Biochemist: What surface does this minibinder cover on its target, peptide-methionine (R)-S-oxide reductase?

The target is: MDNAEWKKRLSELQYKILREADTEDPWTGAYLKVKTAGVYHCAACNNPLFASGTKFNSKTGWPSFWQPVHPERVITRPDPRYNMERTEVLCAHCDGHLGHVFNDGPQPTGLRYCVNSVALYLRPSKDATDRP

The 63-residue starting design is: QSEEELEREIYRELYEELKEEMRRRLRANGLPGTPEEVRRGLVAPFSPEEFDRLYERIRRRLQ

In silico complex, binder last:
């Protein structure tokens, strides 16, 4: 899908973040303080990205995860923009910009995936025993 | 002053301090430090420990 089609499907802010690599203002994101059990999906393409069990309070202004649901769900690459040494994290399915990953996270991985809330859509989990 | 009002004020001041420090770092690296550059760069240079120290310093000042 090309960016003209993404622009029709996404909100203006979603497009700026996912397709133009913008960043939401700190402490404004919808998922910053959310503790609901479930899986966070790419807001653009519905690719599952992070399980709620890997979410942690980094005490920063953005949601943080220590691991994706599976390593193949994200792409990481060097991000030299603004003369900074960062590692960009992208959705592996649609190449949408999610945020950055750092080496200052908790065990077991030591990683902090710092992700824009606007790039995510939470799908709450259901107890499998509730199914008829 | 409620705890919620104090926390909002802490975050407002924290955000302004982070923007100023980010602008300083961008300019030290030869960039103009535009609002867009500041916004897009804010995540990288600040560790959770650094955020926490700034938060606590501002909280003590405002109490």
């Amino acid at each position: 899908m090309d960016n003209a089609e993404w622009k029709k499907r996404l909100s203006e802010l979603q497009y700026k973040i996912l397709r133009e690599a913008d960043t939401e203002d700190p402490w404004t994101g919808a998922y910053l303080k959310v503790k609901t059990a479930g899986v966070y999906h790419c807001a653009a393409c519905n690719n599952p990205l992070f399980a709620s069990g890997t979410k942690f309070n980094s005490k920063t202004g953005w949601p943080s995860f220590w691991q994706p649901v599976h390593p193949e769900r994200v792409i990481t690459r060097p991000d030299p923009r603004y003369n900074m040494e960062r590692t960009e994290v992208l959705c592996a399915h649609c190449d949408g910009h999610l945020g950055h990953v750092f080496n200052d996270g908790p065990q077991p991985t030591g990683l902090r995936y710092c992700v824009n809330s606007v790039a995510l859509y939470l799908r709450p989990s259901k107890d499998a025993t509730d199914r008829p | 002053q409620s705890e919620e009002e104090l926390e909002r004020e802490i975050y407002r001041e924290l955000y302004e301090e982070l923007k100023e420090e980010m602008r300083r770092r961008l300019r030290a690296n030869g960039l103009p430090g535009t609002p867009e550059e500041v916004r897009r760069g804010l995540v990288a240079p600040f560790s959770p420990e650094e955020f926490d120290r700034l938060y606590e310093r501002i909280r003590r000042r405002l109490q």

Structural biologist: It covers an aromatic patch formed by the target's Trp27, Trp62 and Phe102, along with its Tyr82 and Met84 and charged residues such as Asp22, Asp25 and Lys59. The binder meets these with three helices and their connecting loops. Every structure and binding effect here is computed, not measured.

Biochemist: Would you expect the binder swap Leu42→Phe to destabilise the complex?

Structural biologist: Yes, the complex is likely destabilised. Leu42, in binder helix 2, rests against the target's Pro26 and Trp62. The ring may fit that spot less well, but the variant cannot be placed reliably. The starting sequence remains our working design, the one each new variant is built on and compared with.

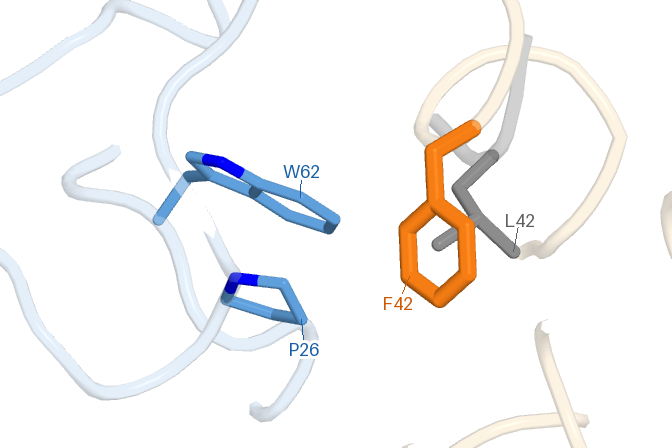
Leu42→Phe beside target Pro26 and Trp62, with the old side chain gray, the new one orange and target residues blue. Each close-up shows one of several predicted models, with close polar atoms joined by dashes; the text counts only contacts that most of the models share.

Biochemist: Is Arg40→Glu with Leu42→Val worth synthesizing if I want tighter predicted binding?

Structural biologist: No, it is expected to bind far worse. Arg40, in binder helix 2, forms a salt bridge with target Asp22 and lies against target Tyr82. No dependable pose emerges, but glutamate could repel that aspartate, while valine may leave a gap where leucine sat.

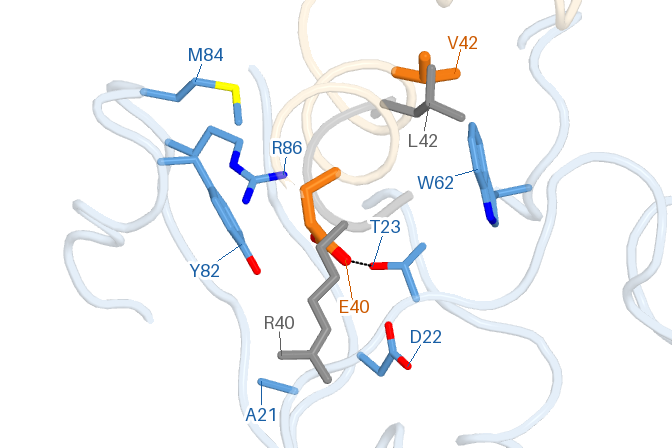
Arg40→Glu and Leu42→Val with target Asp22, Trp62, Tyr82 and Arg86.

Biochemist: Is binding worse or better with Leu26→Met and Ala44→Ile?

Structural biologist: Worse, by prediction. The binder's Leu26, in helix 1, only grazes target Tyr82, while its loop residue Ala44 sits against target Arg86 and Phe102. Isoleucine might crowd the loop, though the new geometry is uncertain and either swap could be responsible.

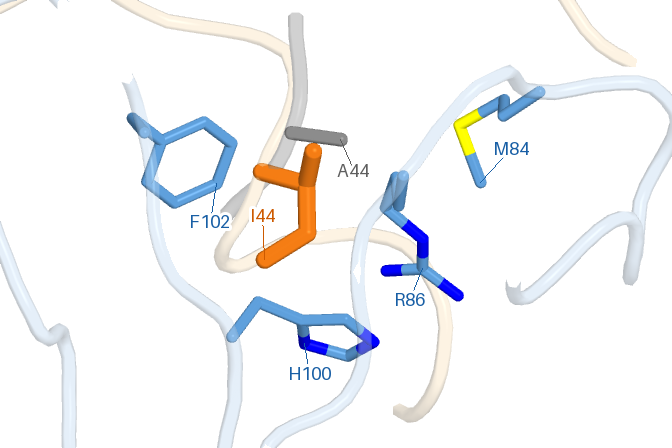
Ala44→Ile with target Met84, Arg86, His100 and Phe102.

Biochemist: In which direction do Met22→Glu and Pro48→Gly push binding?

Structural biologist: Sharply downward in the model, with no trustworthy pose. Binder Met22, in helix 1, touches target Met84, and binder Pro48, in helix 3, meets target Ser58, Thr60, Asp104 and Arg112. Plausibly, the pair puts a charge into a greasy contact while giving up proline's packing and rigidity.

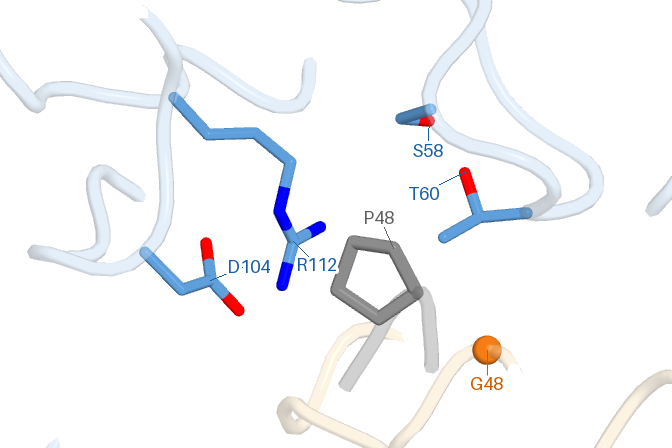
Pro48→Gly with target Ser58, Thr60, Asp104 and Arg112.

Biochemist: Would you classify binding with Gly41→Ile as increased, decreased or unchanged?

Structural biologist: Greatly decreased, the prediction says. Gly41, in binder helix 2, just brushes target Met84 and Arg86. The variant's placement is unclear, so I can only infer that this position lacks room for a branched side chain or needs glycine's backbone freedom.

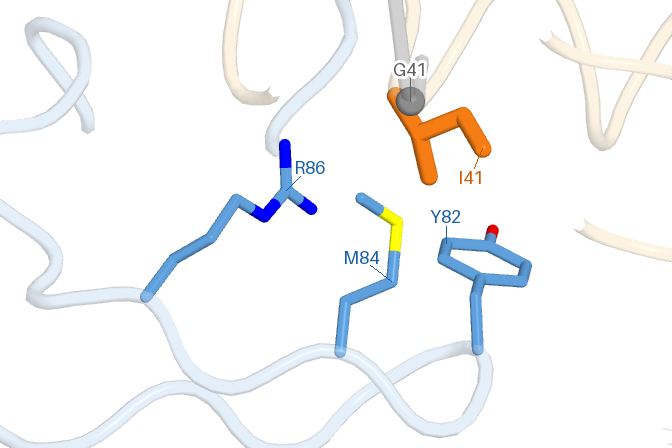
Gly41→Ile with target Tyr82, Met84 and Arg86.

Biochemist: Would you expect Leu26→Phe with Phe51→Tyr to destabilise the complex?

Structural biologist: Yes, likely by a lot. Phe51, in binder helix 3, lies against target Trp27 and Thr60, where an added hydroxyl could be costly to bury. The larger residue at binder position 26, near target Tyr82, might also interfere. Neither idea has a reliable pose behind it.

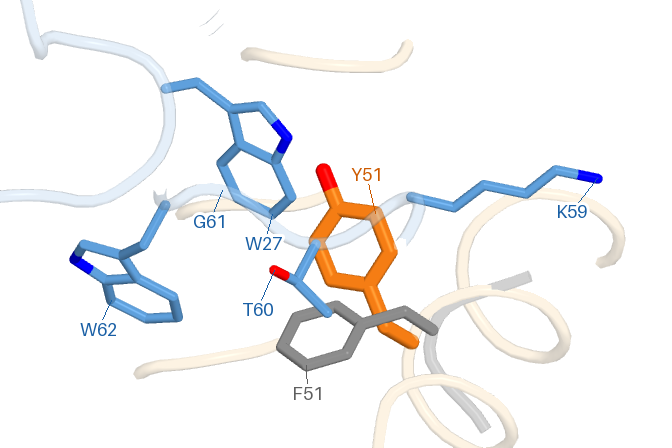
Phe51→Tyr laid onto the earlier design's pose, with target Trp27, Thr60 and Trp62.

Biochemist: Is the Ser47→Gln variant worth making, going by its predicted binding?

Structural biologist: No, it is predicted to bind worse. The binder's loop residue Ser47 makes only glancing contact with target Asp104 and Arg112, and the variant's pose is unresolved, so the contacts don't explain the loss.

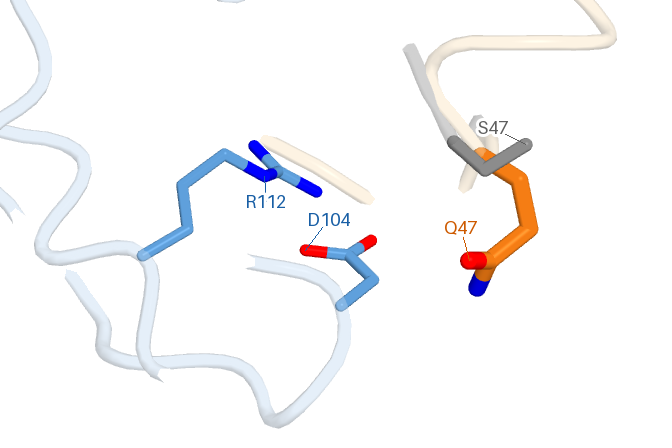
Ser47→Gln with target Asp104 and Arg112.

Biochemist: Is binding worse or better with Leu14→Thr?

Structural biologist: Neither; it is predicted to stay about the same. Both side chains reach target Trp27 from binder helix 1, which suggests this contact tolerates a smaller, more polar residue. The working design keeps leucine.

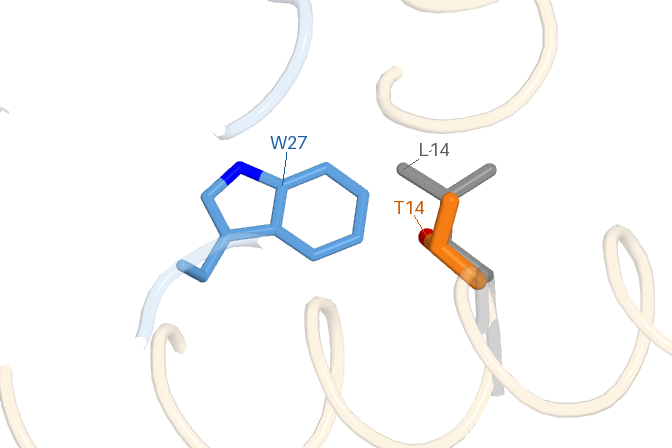
Leu14→Thr with target Trp27.

Biochemist: Which way does Val43→Gln push binding?

Structural biologist: Strongly upward, by prediction. From the binder loop, valine touches target Trp62, Phe102 and Cys114. Glutamine trades the Phe102 contact for target Thr23, hydrogen-bonds to target His100 and Asn116, and adds a backbone hydrogen bond to target Arg86. Binder Tyr15 also gains contact with target Trp27. The amide seems to satisfy polar groups in this pocket that valine cannot. This becomes the working design.

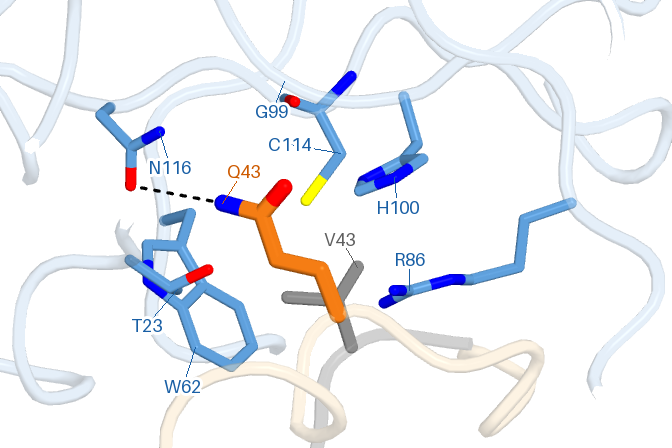
Val43→Gln with target Thr23, Trp62, His100, Cys114 and Asn116.

Biochemist: How would you classify binding with Tyr11→Phe?

Structural biologist: Essentially unchanged in the model. Either ring leans on target Trp27 from binder helix 1, so the hydroxyl appears dispensable. Tyrosine stays.

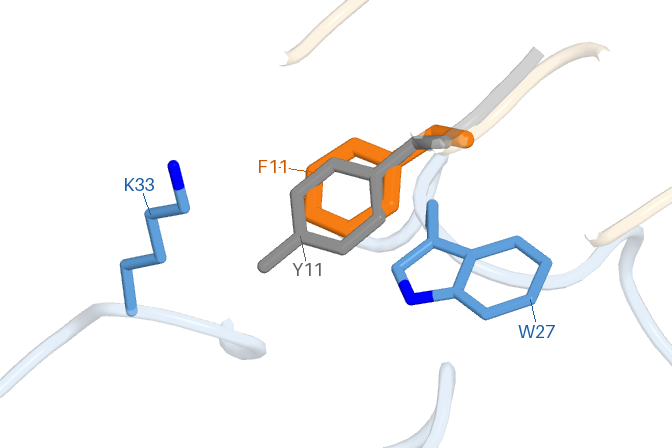
Tyr11→Phe with target Trp27 and Lys33.

Biochemist: Should Arg39→Trp with Ser47→Asp destabilise the complex?

Structural biologist: Yes, it is likely much less stable. Arg39, in binder helix 2, forms a salt bridge to target Asp22 that tryptophan cannot make, and the new aspartate could sit uncomfortably near target Asp104. With no credible pose, both explanations are tentative.

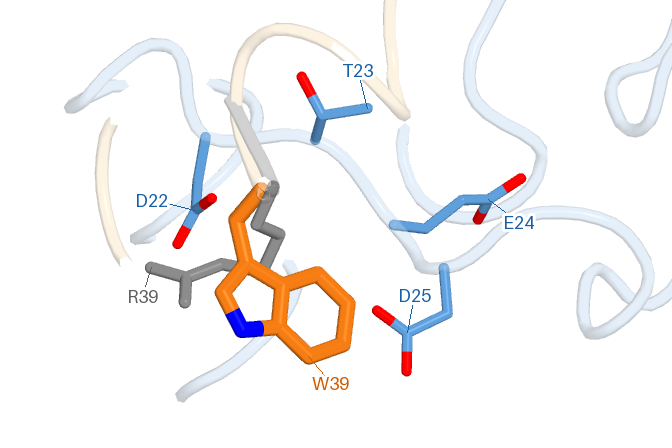
Arg39→Trp laid onto the earlier design's pose, with target Asp22, Thr23, Glu24 and Asp25.

Biochemist: Is Arg39→Ser with Arg40→Asn worth synthesizing?

Structural biologist: No, its computed binding is weaker. The serine only skims target Thr23 and Asp25. The asparagine keeps the packing on target Asp22 and Tyr82 and hydrogen-bonds to that aspartate and the target's Thr23 backbone. The salt bridges are gone, however, and neutral hydrogen bonds apparently don't replace them.

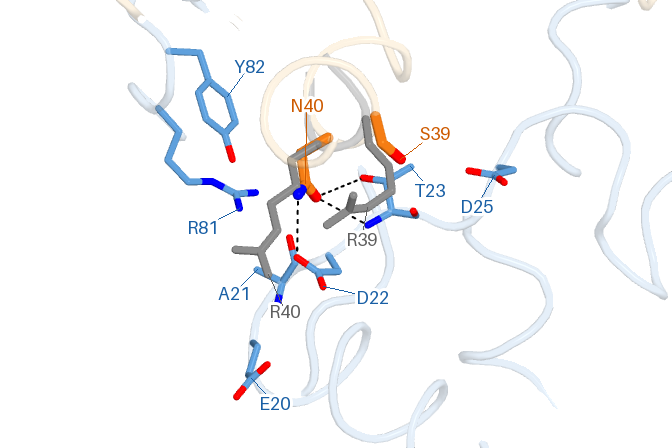
Arg39→Ser and Arg40→Asn with target Asp22, Thr23, Asp25 and Tyr82.

Biochemist: Is binding worse or better with Ala44→Gly and Pro48→Ile?

Structural biologist: Better, as modelled. Glycine, like the alanine in the working design, hardly reaches the target. Isoleucine keeps proline's contacts with target Asp104 and Arg112, reaches target Ser58, and makes a backbone hydrogen bond to that aspartate, perhaps because it has the amide hydrogen proline lacks. Binder Arg39 and Pro45 gain contacts with target Thr23 and Met84 respectively, while binder Phe51 loses target Lys59. Neither swap can take sole credit, and both enter the working design.

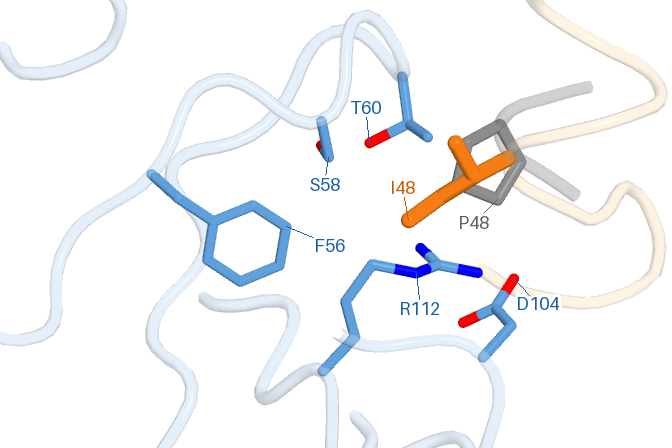
Pro48→Ile with target Ser58, Asp104 and Arg112.

Biochemist: In which direction do Leu31→Val and Gln43→Gly move binding?

Structural biologist: Downward, by prediction. Valine preserves the contact between its binder loop and target Tyr82. Glycine scarcely reaches target Trp62 and Phe102 and loses glutamine's hydrogen bonds. The emptied pocket is the likelier cause, and new hydrogen bonds from binder Asn29 and Phe46 don't appear to compensate.

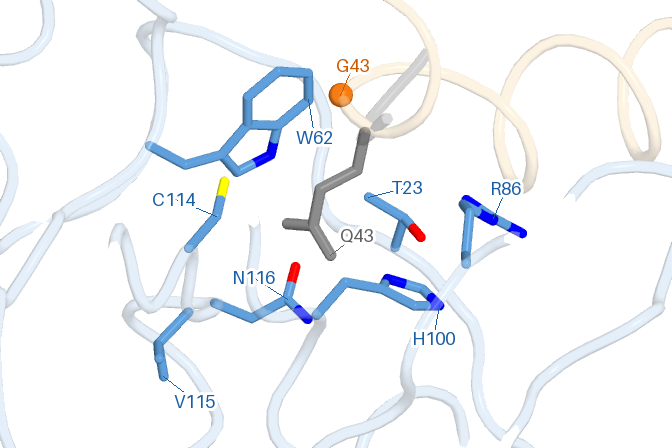
Gln43→Gly with target Trp62, His100, Cys114 and Asn116.

Biochemist: Is binding increased, decreased or unchanged with Gly44→Val and Pro45→Leu?

Structural biologist: About unchanged, as modelled. In the binder loop, valine gains packing against target Met84, Arg86, His100 and Phe102, while leucine loosens proline's contact with that methionine. Binder Asn29 gains a hydrogen bond to target Asn83. However, binder Gln43 loses its backbone bond to target Arg86, binder Asp52 loses its salt bridge to target Lys59, and binder Arg40 nears the like-charged target Arg81. Gains and losses may cancel, and neither swap is kept.

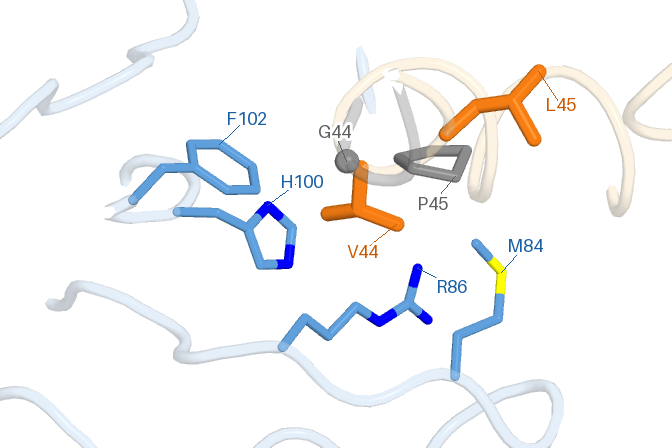
Gly44→Val and Pro45→Leu with target Met84, Arg86, His100 and Phe102.

Biochemist: Would you expect Leu42→Phe to destabilise the complex in the present working design?

Structural biologist: Yes, it likely does here too. The ring still meets target Pro26 and Trp62, but binder Gln43 loses its hydrogen bond to target Asn116 while gaining one to the target's His100 backbone. Binder Leu18 comes away from target Trp27, and binder Arg39 from target Thr23. The extra bulk seems to unsettle the surrounding fit.

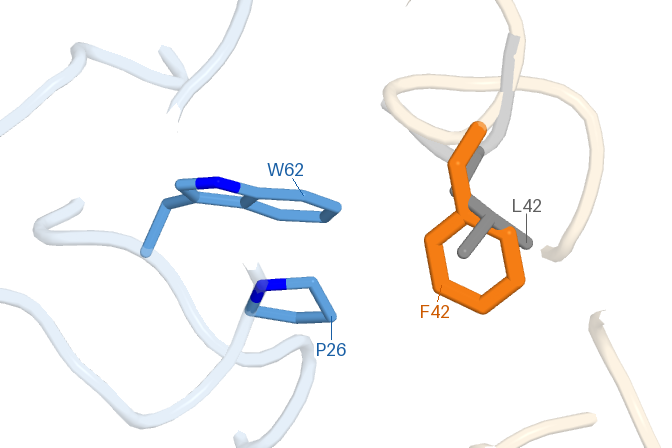
Leu42→Phe with target Pro26 and Trp62.

Biochemist: Is Leu14→Met with Tyr15→Lys worth making for tighter predicted binding?

Structural biologist: Yes, likely worth it; computed binding improves. In binder helix 1, methionine maintains contact with target Trp27. Lysine replaces tyrosine's hydrogen bond to target Asp25 with a salt bridge and still lies along target Pro26 and Trp27. Binder Lys19 also pairs with that aspartate, and binder Arg40 bonds to the target's Glu20 backbone, though binder Asp52 loses its bridge to target Lys59. Better charge matching is a plausible reason, but the swaps come as a pair. Both join the working design.

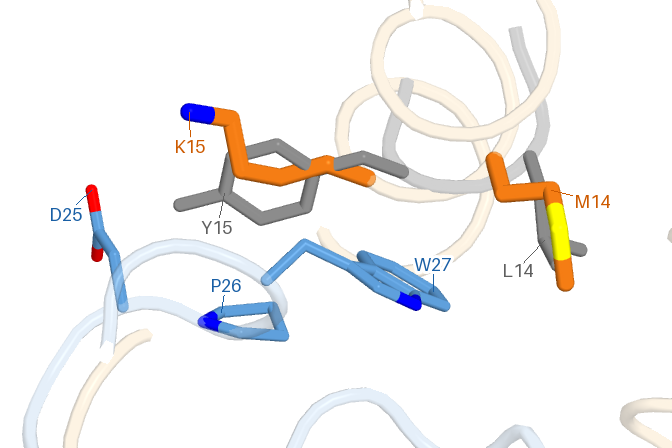
Leu14→Met and Tyr15→Lys with target Asp25, Pro26 and Trp27.

Biochemist: Is binding worse or better with Ile48→His?

Structural biologist: Worse, in the prediction. Histidine retains contact with target Ser58 and the backbone bond to target Asp104, but no longer packs against that aspartate or target Arg112. A flat, polar ring presumably fills this spot less well than isoleucine.

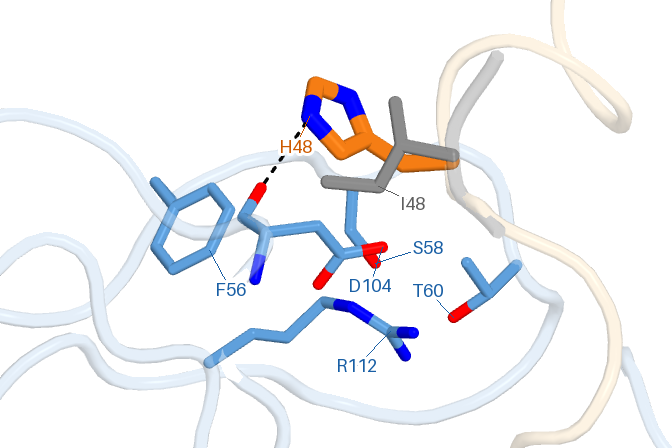
Ile48→His with target Ser58, Asp104 and Arg112.

Biochemist: Which way does Gln43→Tyr push binding?

Structural biologist: Steeply downward, as computed. Tyrosine keeps the packing on target Thr23, Trp62 and Cys114 and extends it to target Gly99, His100 and Asn116. Yet glutamine's hydrogen bonds with target Arg86, His100 and Asn116 give way to a bond to the asparagine's backbone. This pocket seems to reward well-placed polar groups over bulk.

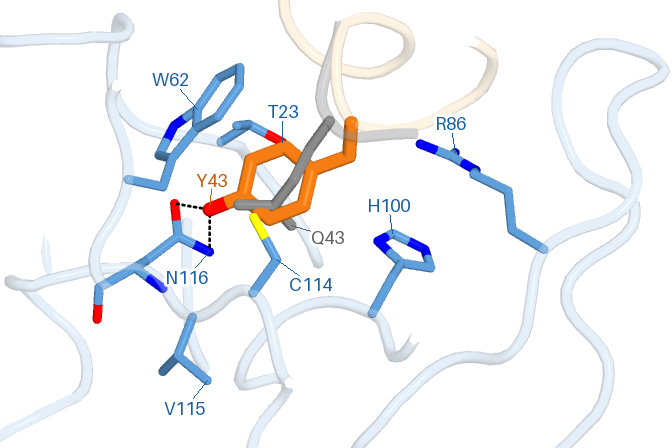
Gln43→Tyr with target Trp62, Arg86, His100 and Asn116.

Biochemist: Which design comes out best overall?

Structural biologist: The one carrying Leu14→Met, Tyr15→Lys, Val43→Gln, Ala44→Gly and Pro48→Ile. It is predicted to bind far better than the start, with a confidently modelled interface.

Its sequence is: QSEEELEREIYREMKEELKEEMRRRLRANGLPGTPEEVRRGLQGPFSIEEFDRLYERIRRRLQ

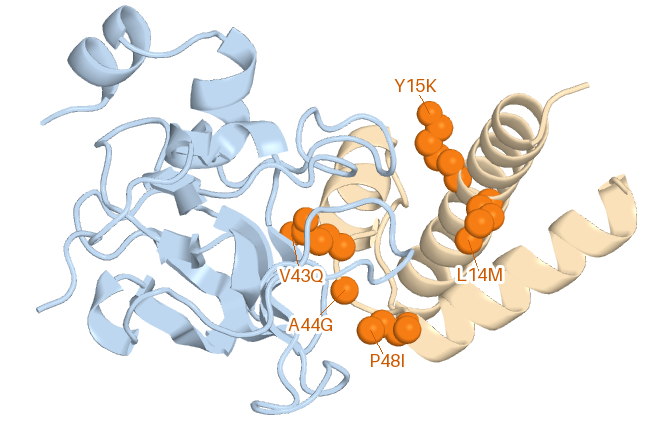
The whole final complex, with the target pale blue, the binder pale orange and side chains that differ from the start as orange spheres.

Biochemist: So what does this target want from a binder?

Structural biologist: The predictions most clearly favor glutamine at binder position 43, hydrogen-bonding to target His100 and Asn116. They also favor positive charge along the target's acidic stretch, with binder Arg39 and Arg40 facing target Asp22, and binder Lys15 and Lys19 facing target Asp25, although that evidence comes from paired swaps.

For packing, they favor binder Leu42 against target Pro26 and Trp62, and binder Ile48, introduced together with Gly44, against target Asp104 and Arg112. Largely nonpolar side chains at binder positions 11, 14, 18 and 51 surround target Trp27, with some latitude at 11 and 14.

On the binder, they argue against isoleucine at 41, phenylalanine at 42, tyrosine at 43, glutamine at 47 and histidine at 48. More tentatively, they also discourage removing the arginines at 39 and 40 or trimming position 43 or 48 to glycine.